Side-chain replacements in a nanobody against a VOC domain protein

The starting design is a nanobody modelled against a VOC domain-containing protein from unclassified Acidobacteriota. No binding measurements enter this account, and every structure and outcome is a prediction. Residues are numbered sequentially along each chain, not by an antibody scheme.

Target: MRDAGELHATVGIAVPPETFGRIRNANGSPPLAHVPPGQDAEEFELKFSGTVRLDILTTKAPQGDGAIARFLEKFGEGIQQVEFAVTNVDRATELLLTRFGQSPIYPHTRPGADGTRMNFFLVSAPQGRKVLVELVETPSRQF

Starting nanobody: QVQLVESGGGLVQPGRSLRLSCAASGYGPYFFFVAWYRQAPGKQRELVASIVNHSHIDYADSVKGRFTISRDNGKNTVYLQMNSLKPEDTAVYYCNVNGEDYWGQGTQVTVSS

A model of the two together, with the target as the first chain:
Amino acid sequence: MRDAGELHATVGIAVPPETFGRIRNANGSPPLAHVPPGQDAEEFELKFSGTVRLDILTTKAPQGDGAIARFLEKFGEGIQQVEFAVTNVDRATELLLTRFGQSPIYPHTRPGADGTRMNFFLVSAPQGRKVLVELVETPSRQF
Amino acid sequence: QVQLVESGGGLVQPGRSLRLSCAASGYGPYFFFVAWYRQAPGKQRELVASIVNHSHIDYADSVKGRFTISRDNGKNTVYLQMNSLKPEDTAVYYCNVNGEDYWGQGTQVTVSS
């Protein structure tokens, strides 16, 4: 049931405002996502496939001190976060640690939104970049 | 390399408040994760509060409702507002950025009547 075209991954990509506009226009101007009040961010989502989403992110104030503005200043445009839906966060965390040497940010799995369970990993990429990886397990439909 | 300087600790009576600050000098690094940990004598360091990606905030059960973590992106500063302090909150408090293994000197909080 969950495996039949369900979402497996969401990739968040930070881009400058001009690039954001070009991508949005080229994709039929999808509606902007809701962003919490006070956050310096704009976002829309592209469906890459039935199981993958792309969240395109930008800042309204490129020279400001918001999270996206500072990411773009430090690293330029690129992947800022990846979220994976997993069947068992504890087991996935163990595998990431034992097979890939990737330690979780929290020492133990934490509660997330809407009864989910989650942890984060900060993964190194070329040129000193970092990518935030979230693993999320939902409570009622776990694999 | 980021330097972390904690401040705002002190000796206070139970029920009082303190506000801790953590200045991350050497600016420029993007902070995916900011957190406060504490370590009491003879105990392991424990997570007190954290912010991931400016949206996910988490607290240890022992401090929920009493402590509030926040950050000021313009100053590269992380704060911990500690209300209704109890003797069991006595510890050295450390901030952490991105889950990395570098730490400041910490700031001592002592809650005692």
């Amino acid at each position: 049931m969950r495996d039949a075209g369900e979402l497996h991954a969401t990739v968040g990509i930070a881009v400058p405002p001009e690039t954001f506009g070009r991508i949005r226009n080229a994709n039929g101007s999808p509606p902007l996502a809701h962003v919490p009040p006070g956050q310096d961010a704009e976002e829309f989502e592209l469906k890459f496939s039935g199981t993958v989403r792309l969240d395109i992110l930008t800042t309204k104030a490129p020279q400001g001190d918001g999270a996206i503005a500072r990411f773009l200043e430090k690293f330029g445009e690129g992947i800022q976060q990846v979220e994976f839906a997993v069947t068992n966060v504890d087991r996935a965390t163990e595998l990431l640690l034992t097979r890939f040497g990737q330690s979780p940010i929290y020492p133990h799995t934490r509660p997330g939104a809407d009864g989910t369970r989650m942890n984060f990993f900060l993964v190194s990429a070329p040129q000193g970049r970092k990518v935030l990886v979230e693993l999320v397990e939902t409570p009622s439909r776990q694999f | 390399q980021v330097q972390l300087v904690e401040s705002g600790g002190g000796l206070v009576q139970p029920g009082r408040s303190l506000r801790l600050s953590c200045a991350a000098s050497g600016y420029g690094p993007y902070f995916f994760f900011v957190a406060w940990y504490r370590q009491a004598p003879g105990k392991q360091r424990e997570l007190v509060a954290s912010i991931v990606n400016h949206s996910h905030i988490d607290y240890a059960d022992s401090v929920k409702g009493r402590f509030t973590i926040s950050r000021d992106n313009g100053k590269n500063t992380v704060y911990l507002q500690m209300n209704s302090l109890k003797p069991e909150d006595t510890a050295v408090y450390y901030c952490n950025v991105n889950g990395e293994d570098y730490w400041g000197q910490g700031t001592q909080v002592t809650v005692s009547s």

The nanobody sits mainly on CDR1 and CDR2. In CDR1, Y30 and F32 lean against a target helix bearing R70, F71 and F75. In CDR2, V52 rests on the target's Y106, F120 and L132, while D58 forms a salt bridge with its R110. Each mutant is built on the running best and compared with it, and all replacements are in the nanobody.

The first mutant, Y30F/V52F/D58K, is a large predicted loss. It has no reliable pose, so new contacts cannot be read. It removes a CDR1 hydroxyl, enlarges the valine in CDR2 and puts a positive charge opposite the target's R110. Repulsion and crowding are both plausible, but cannot be separated.

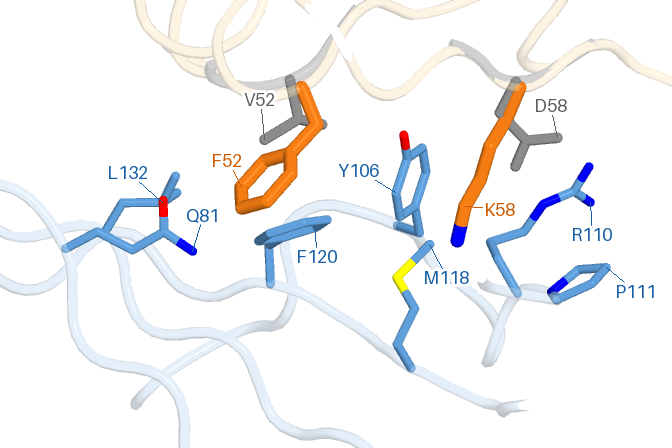
V52F and D58K laid onto the earlier pose near target Y106, R110 and F120, with old side chains gray, new ones orange and target residues blue. Dashes in these pictures mark polar contacts in a single prediction; only those that persist from model to model count as bonds in the text.

Y30Q/F32W/S50R ranks far lower, also without a dependable pose. Two rings that lay against the target's F71 and F75 are altered, and a long arginine replaces the small CDR2 serine that hydrogen-bonded to target Y106. Any of these could spoil the fit.

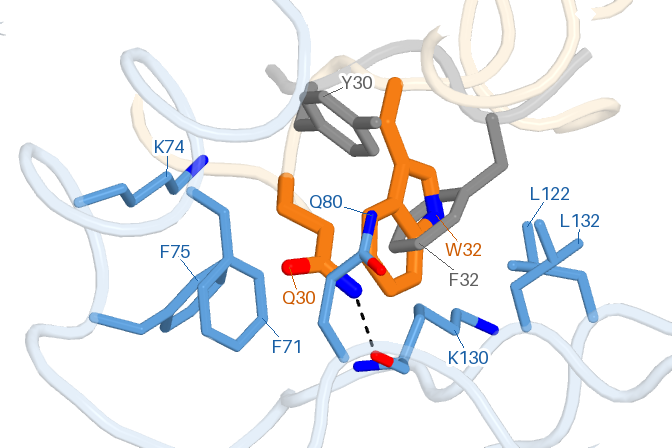
F32W and Y30Q near target F71, F75 and L122.

N53D, in CDR2, comes out ahead in the prediction and becomes the running best. The asparagine hydrogen-bonded to the target's Q81 and touched L132; the aspartate bonds to Q80 instead. A carboxylate is a good acceptor for a glutamine's amide hydrogens, which may explain the gain, although neighbouring contacts also change.

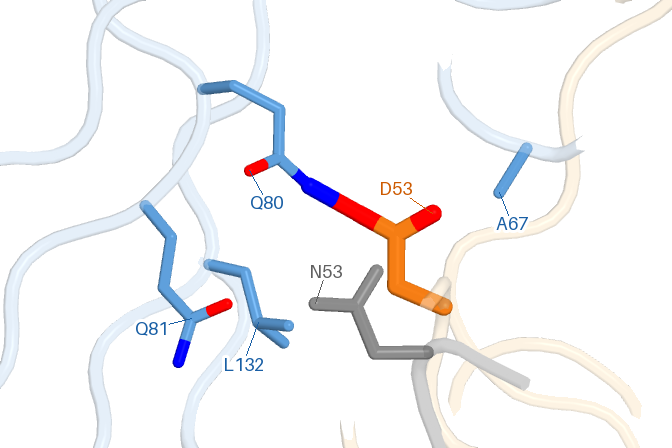
N53D beside target Q80, Q81 and L132.

F31D, in CDR1, is predicted to impair binding severely. Neither side chain holds a steady target contact, so direct interactions do not explain this. The nanobody's F33 and S50 both stop packing against target Y106, suggesting that the phenylalanine may support the shape of the binding surface.

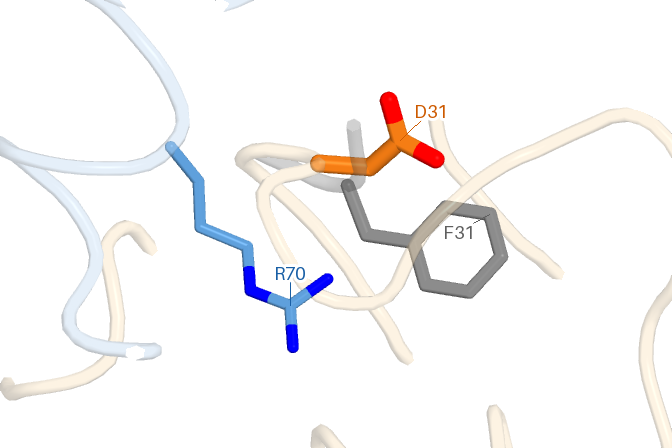
F31D with target R70.

H54F/D58E/N98D ranks higher and is carried forward. In CDR2, H54 touched the target's L57 and I68 and made a backbone hydrogen bond with Q39, whereas F54 settles on A67, a suitable nonpolar partner. E58 keeps the bridge to target R110, and D98 in CDR3 touches target L122 as the asparagine did. CDR1 also gains contacts: Y27 and Y30 form backbone hydrogen bonds with target K74, and P29 meets target E73. This comparison cannot credit any one replacement.

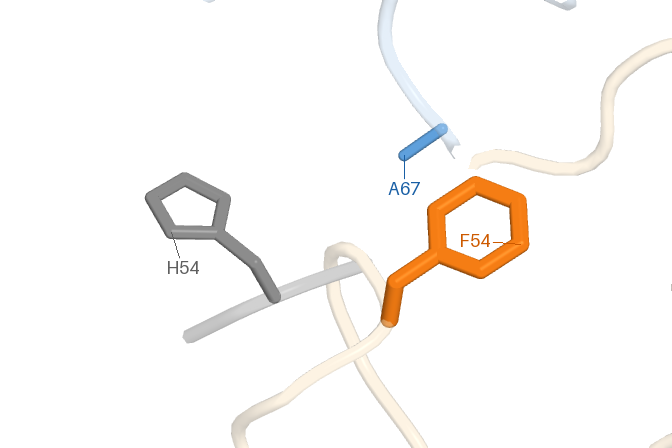
H54F beside target A67, with the old binder laid onto the new pose.

With Y30R, the design comes out behind in the prediction. The tyrosine lay against the target's A67, R70, F71 and K74 and hydrogen-bonded to K74 and Q80. Arginine finds no lasting contact, and the pose shifts. A flexible, charged chain seems a poor substitute for a ring in this partly nonpolar site.

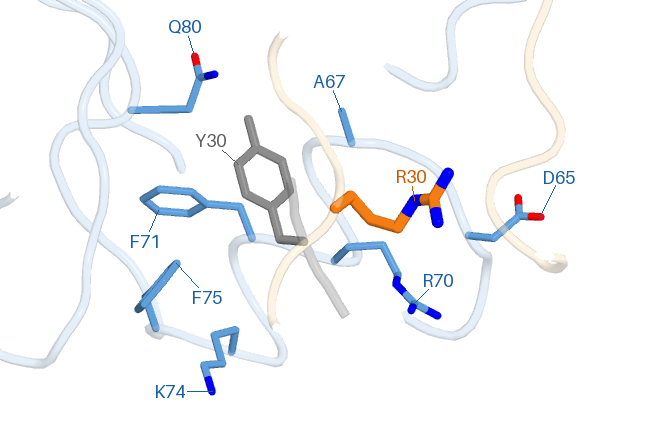
Y30R among target A67, R70, F71, K74 and Q80.

F32W/F33L/H56V brings a large predicted loss. In CDR1, tryptophan keeps all the partners of F32, but L33 holds only the target's I105 and loses L122. In CDR2, V56 keeps target F120 while giving up M118 and the packing and hydrogen bond with Y106. The two smaller side chains may cover too little surface, though a strained tryptophan cannot be excluded.

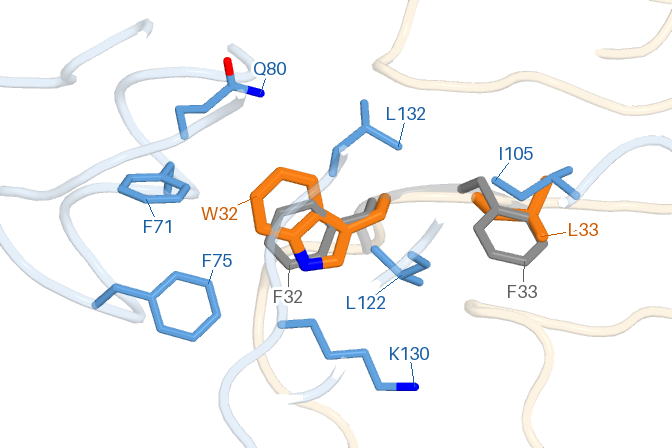
F32W and F33L near target F71, F75, I105 and L122.

P29Y, in CDR1, ranks lower. Proline touched R70, E73 and K74 along the target helix, whereas tyrosine reaches only R70, and the nanobody's Y27 loses its backbone bond to K74. Proline's rigidity probably helps hold the loop against the helix.

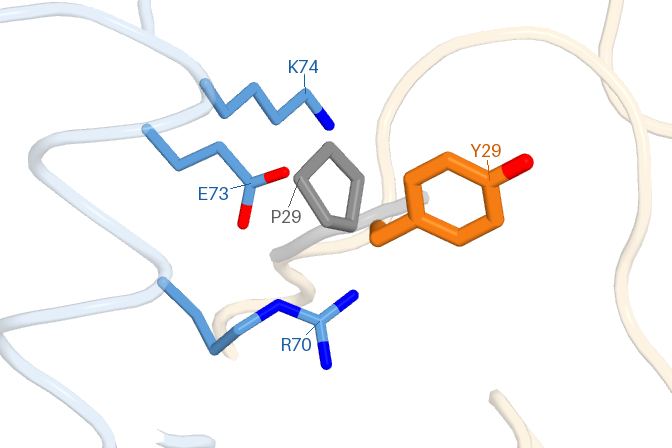
P29Y beside target R70, E73 and K74.

E58D, which restores the original CDR2 residue, is predicted to improve binding and gives the new running best. Both acids touch the target's Y106 and pair with R110, so the contacts do not explain the difference; the shorter chain may simply have less freedom to lose. The earlier triple's gain therefore probably came from H54F, N98D or both. Mutants that combine replacements can carry an unhelpful one along.

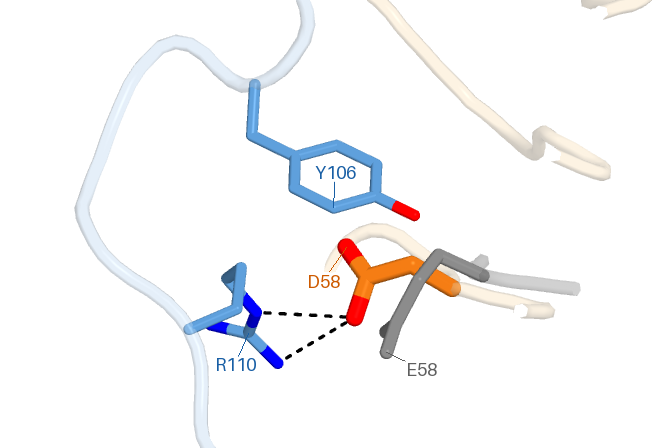
E58D beside target Y106 and R110.

V52Y/D58N/D98S falls far behind in the prediction, and no trustworthy pose emerges. A large ring replaces the valine nestled among the target's I105, Y106, F120 and L132, the charge facing R110 disappears, and CDR3 loses an acid. Like the first mutant, it both enlarges position 52 and removes the acid at 58, so those effects remain entangled.

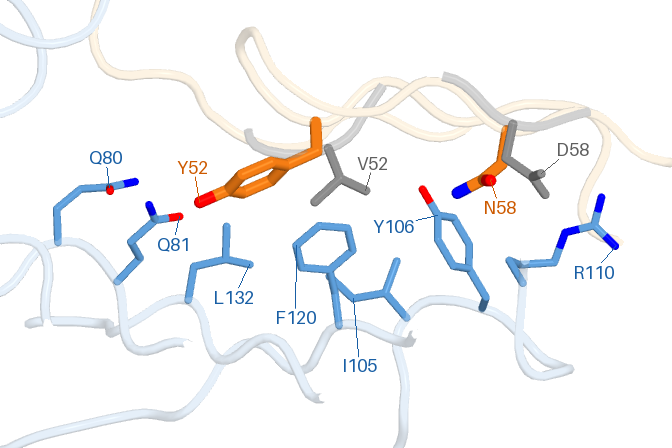
V52Y and D58N laid onto the earlier pose near target Y106, R110, F120 and L132.

H56F, in CDR2, leaves the ranking essentially unchanged and is not kept. Either ring rests on the target's F120. The backbone hydrogen bond to target Y106 goes, but the nanobody's L47 and S50 pick up contacts with that tyrosine, perhaps compensating.

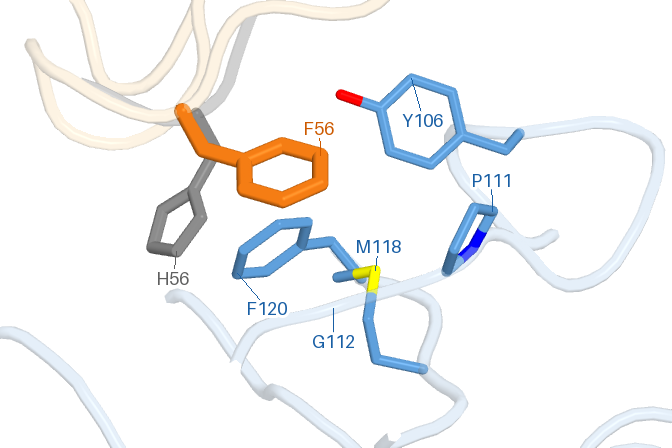
H56F near target Y106, M118 and F120.

For F32Y/S50D/F54L, the predicted loss is large. Y32 keeps its packing and adds a hydrogen bond to the backbone of target K130. D50 bonds to target Y106, which serine only grazed, and L54 reaches target I68 as well as A67. Elsewhere, the nanobody's P29, F33 and V52 each lose a partner. The new bonds may not repay the cost of taking polar groups out of water, but the cause is unresolved.

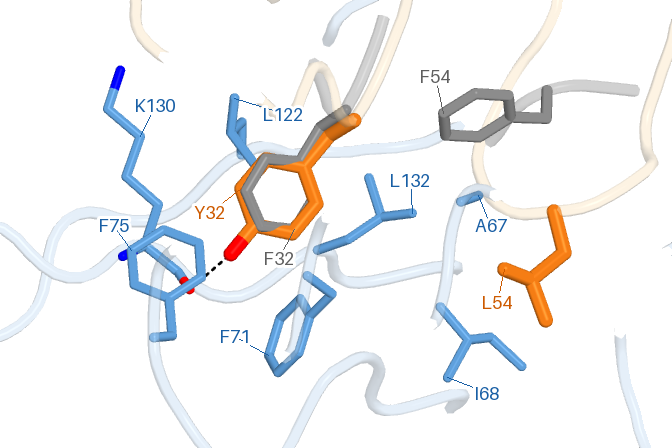
F32Y and F54L near target A67, I68, F71, F75 and K130.

P29Y, now tried with D58 in place, again ranks lower. As before, tyrosine keeps only the target's R70, losing E73 and K74, and Y27 lets go of K74. The repetition supports a local role for proline.

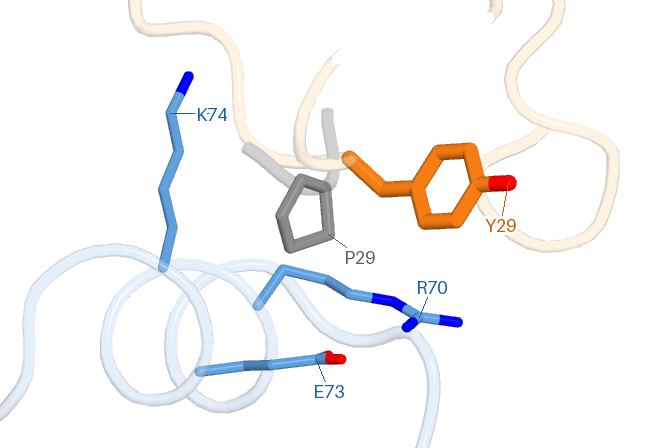
P29Y with target R70, E73 and K74.

Y30D is predicted to impair binding greatly. Where tyrosine packed broadly on the target helix, aspartate merely brushes K74, and the nanobody's Y27 and P29 lose helix contacts too. Since both charges fare poorly here, the ring's shape and surface probably matter more than pairing with the target's R70 or K74.

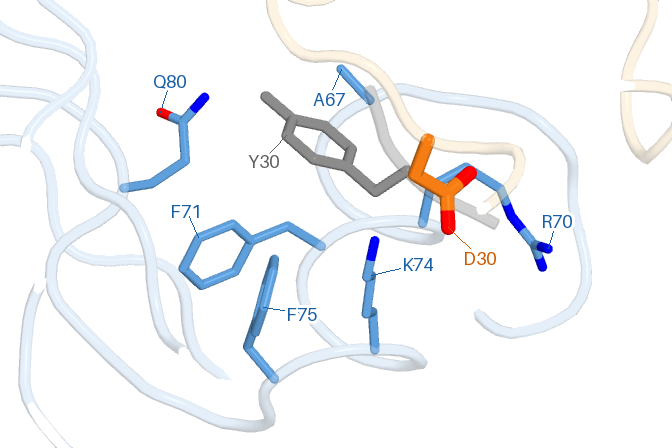
Y30D among target A67, R70, F71, K74 and Q80.

D53H comes out behind in the prediction. Histidine keeps the hydrogen bond to target Q80 and the contact with L132, and adds packing on Q80 and Q81. However, the nanobody's Y30 loses its own bond to Q80, and V52 leaves target Y106. The ring may crowd its neighbours, while aspartate's edge over both histidine and asparagine hints that negative charge helps.

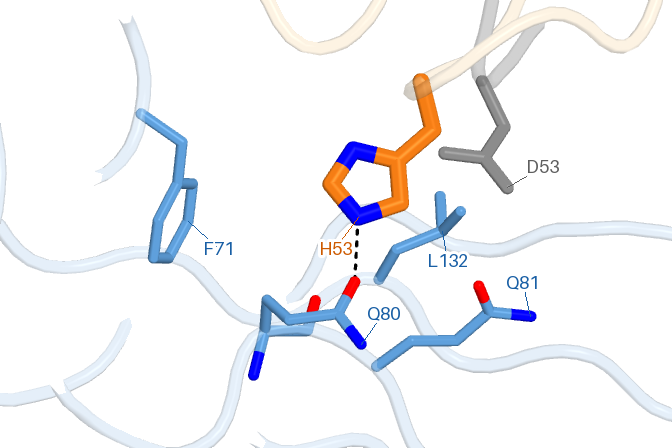
D53H beside target Q80, Q81 and L132.

The best design overall is N53D/H54F/N98D, with D58 back as it began. It ranks far higher than the start, and its interface is predicted with confidence.

Final nanobody: QVQLVESGGGLVQPGRSLRLSCAASGYGPYFFFVAWYRQAPGKQRELVASIVDFSHIDYADSVKGRFTISRDNGKNTVYLQMNSLKPEDTAVYYCNVDGEDYWGQGTQVTVSS

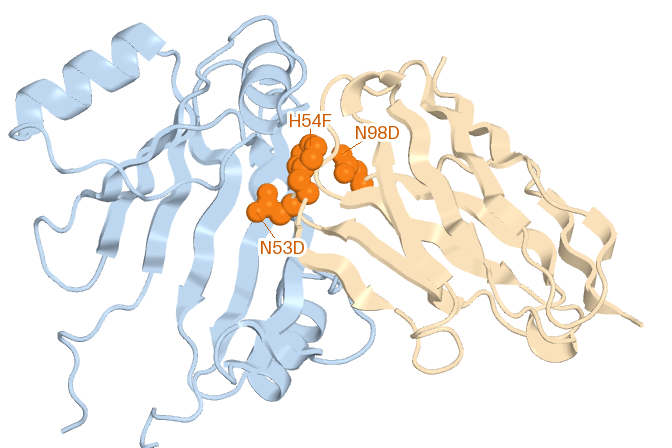
The whole final complex, with the target pale blue, the nanobody pale orange and side chains that differ from the start as orange spheres.

Against this target, the predictions favor a CDR1 that hugs the helix from R70 to F75, using proline at nanobody position 29 and tyrosine at 30. Phenylalanine at 31 matters despite lacking a steady contact. F32 and F33 cover the nonpolar patch around target F71, F75, I105 and L122, and V52 fills the space by target Y106, F120 and L132, although none of these three was tested alone.

In CDR2, the predictions favor aspartate at 53 facing target Q80, aspartate at 58 facing target R110, and either histidine or phenylalanine at 56. F54 on target A67 and D98 on target L122 are supported only as a pair. They argue against tyrosine at 29, a charge at 30, aspartate at 31 and histidine at 53. Less certainly, they also discourage a large ring at 52, a charge at 50 and losing the acid at 58.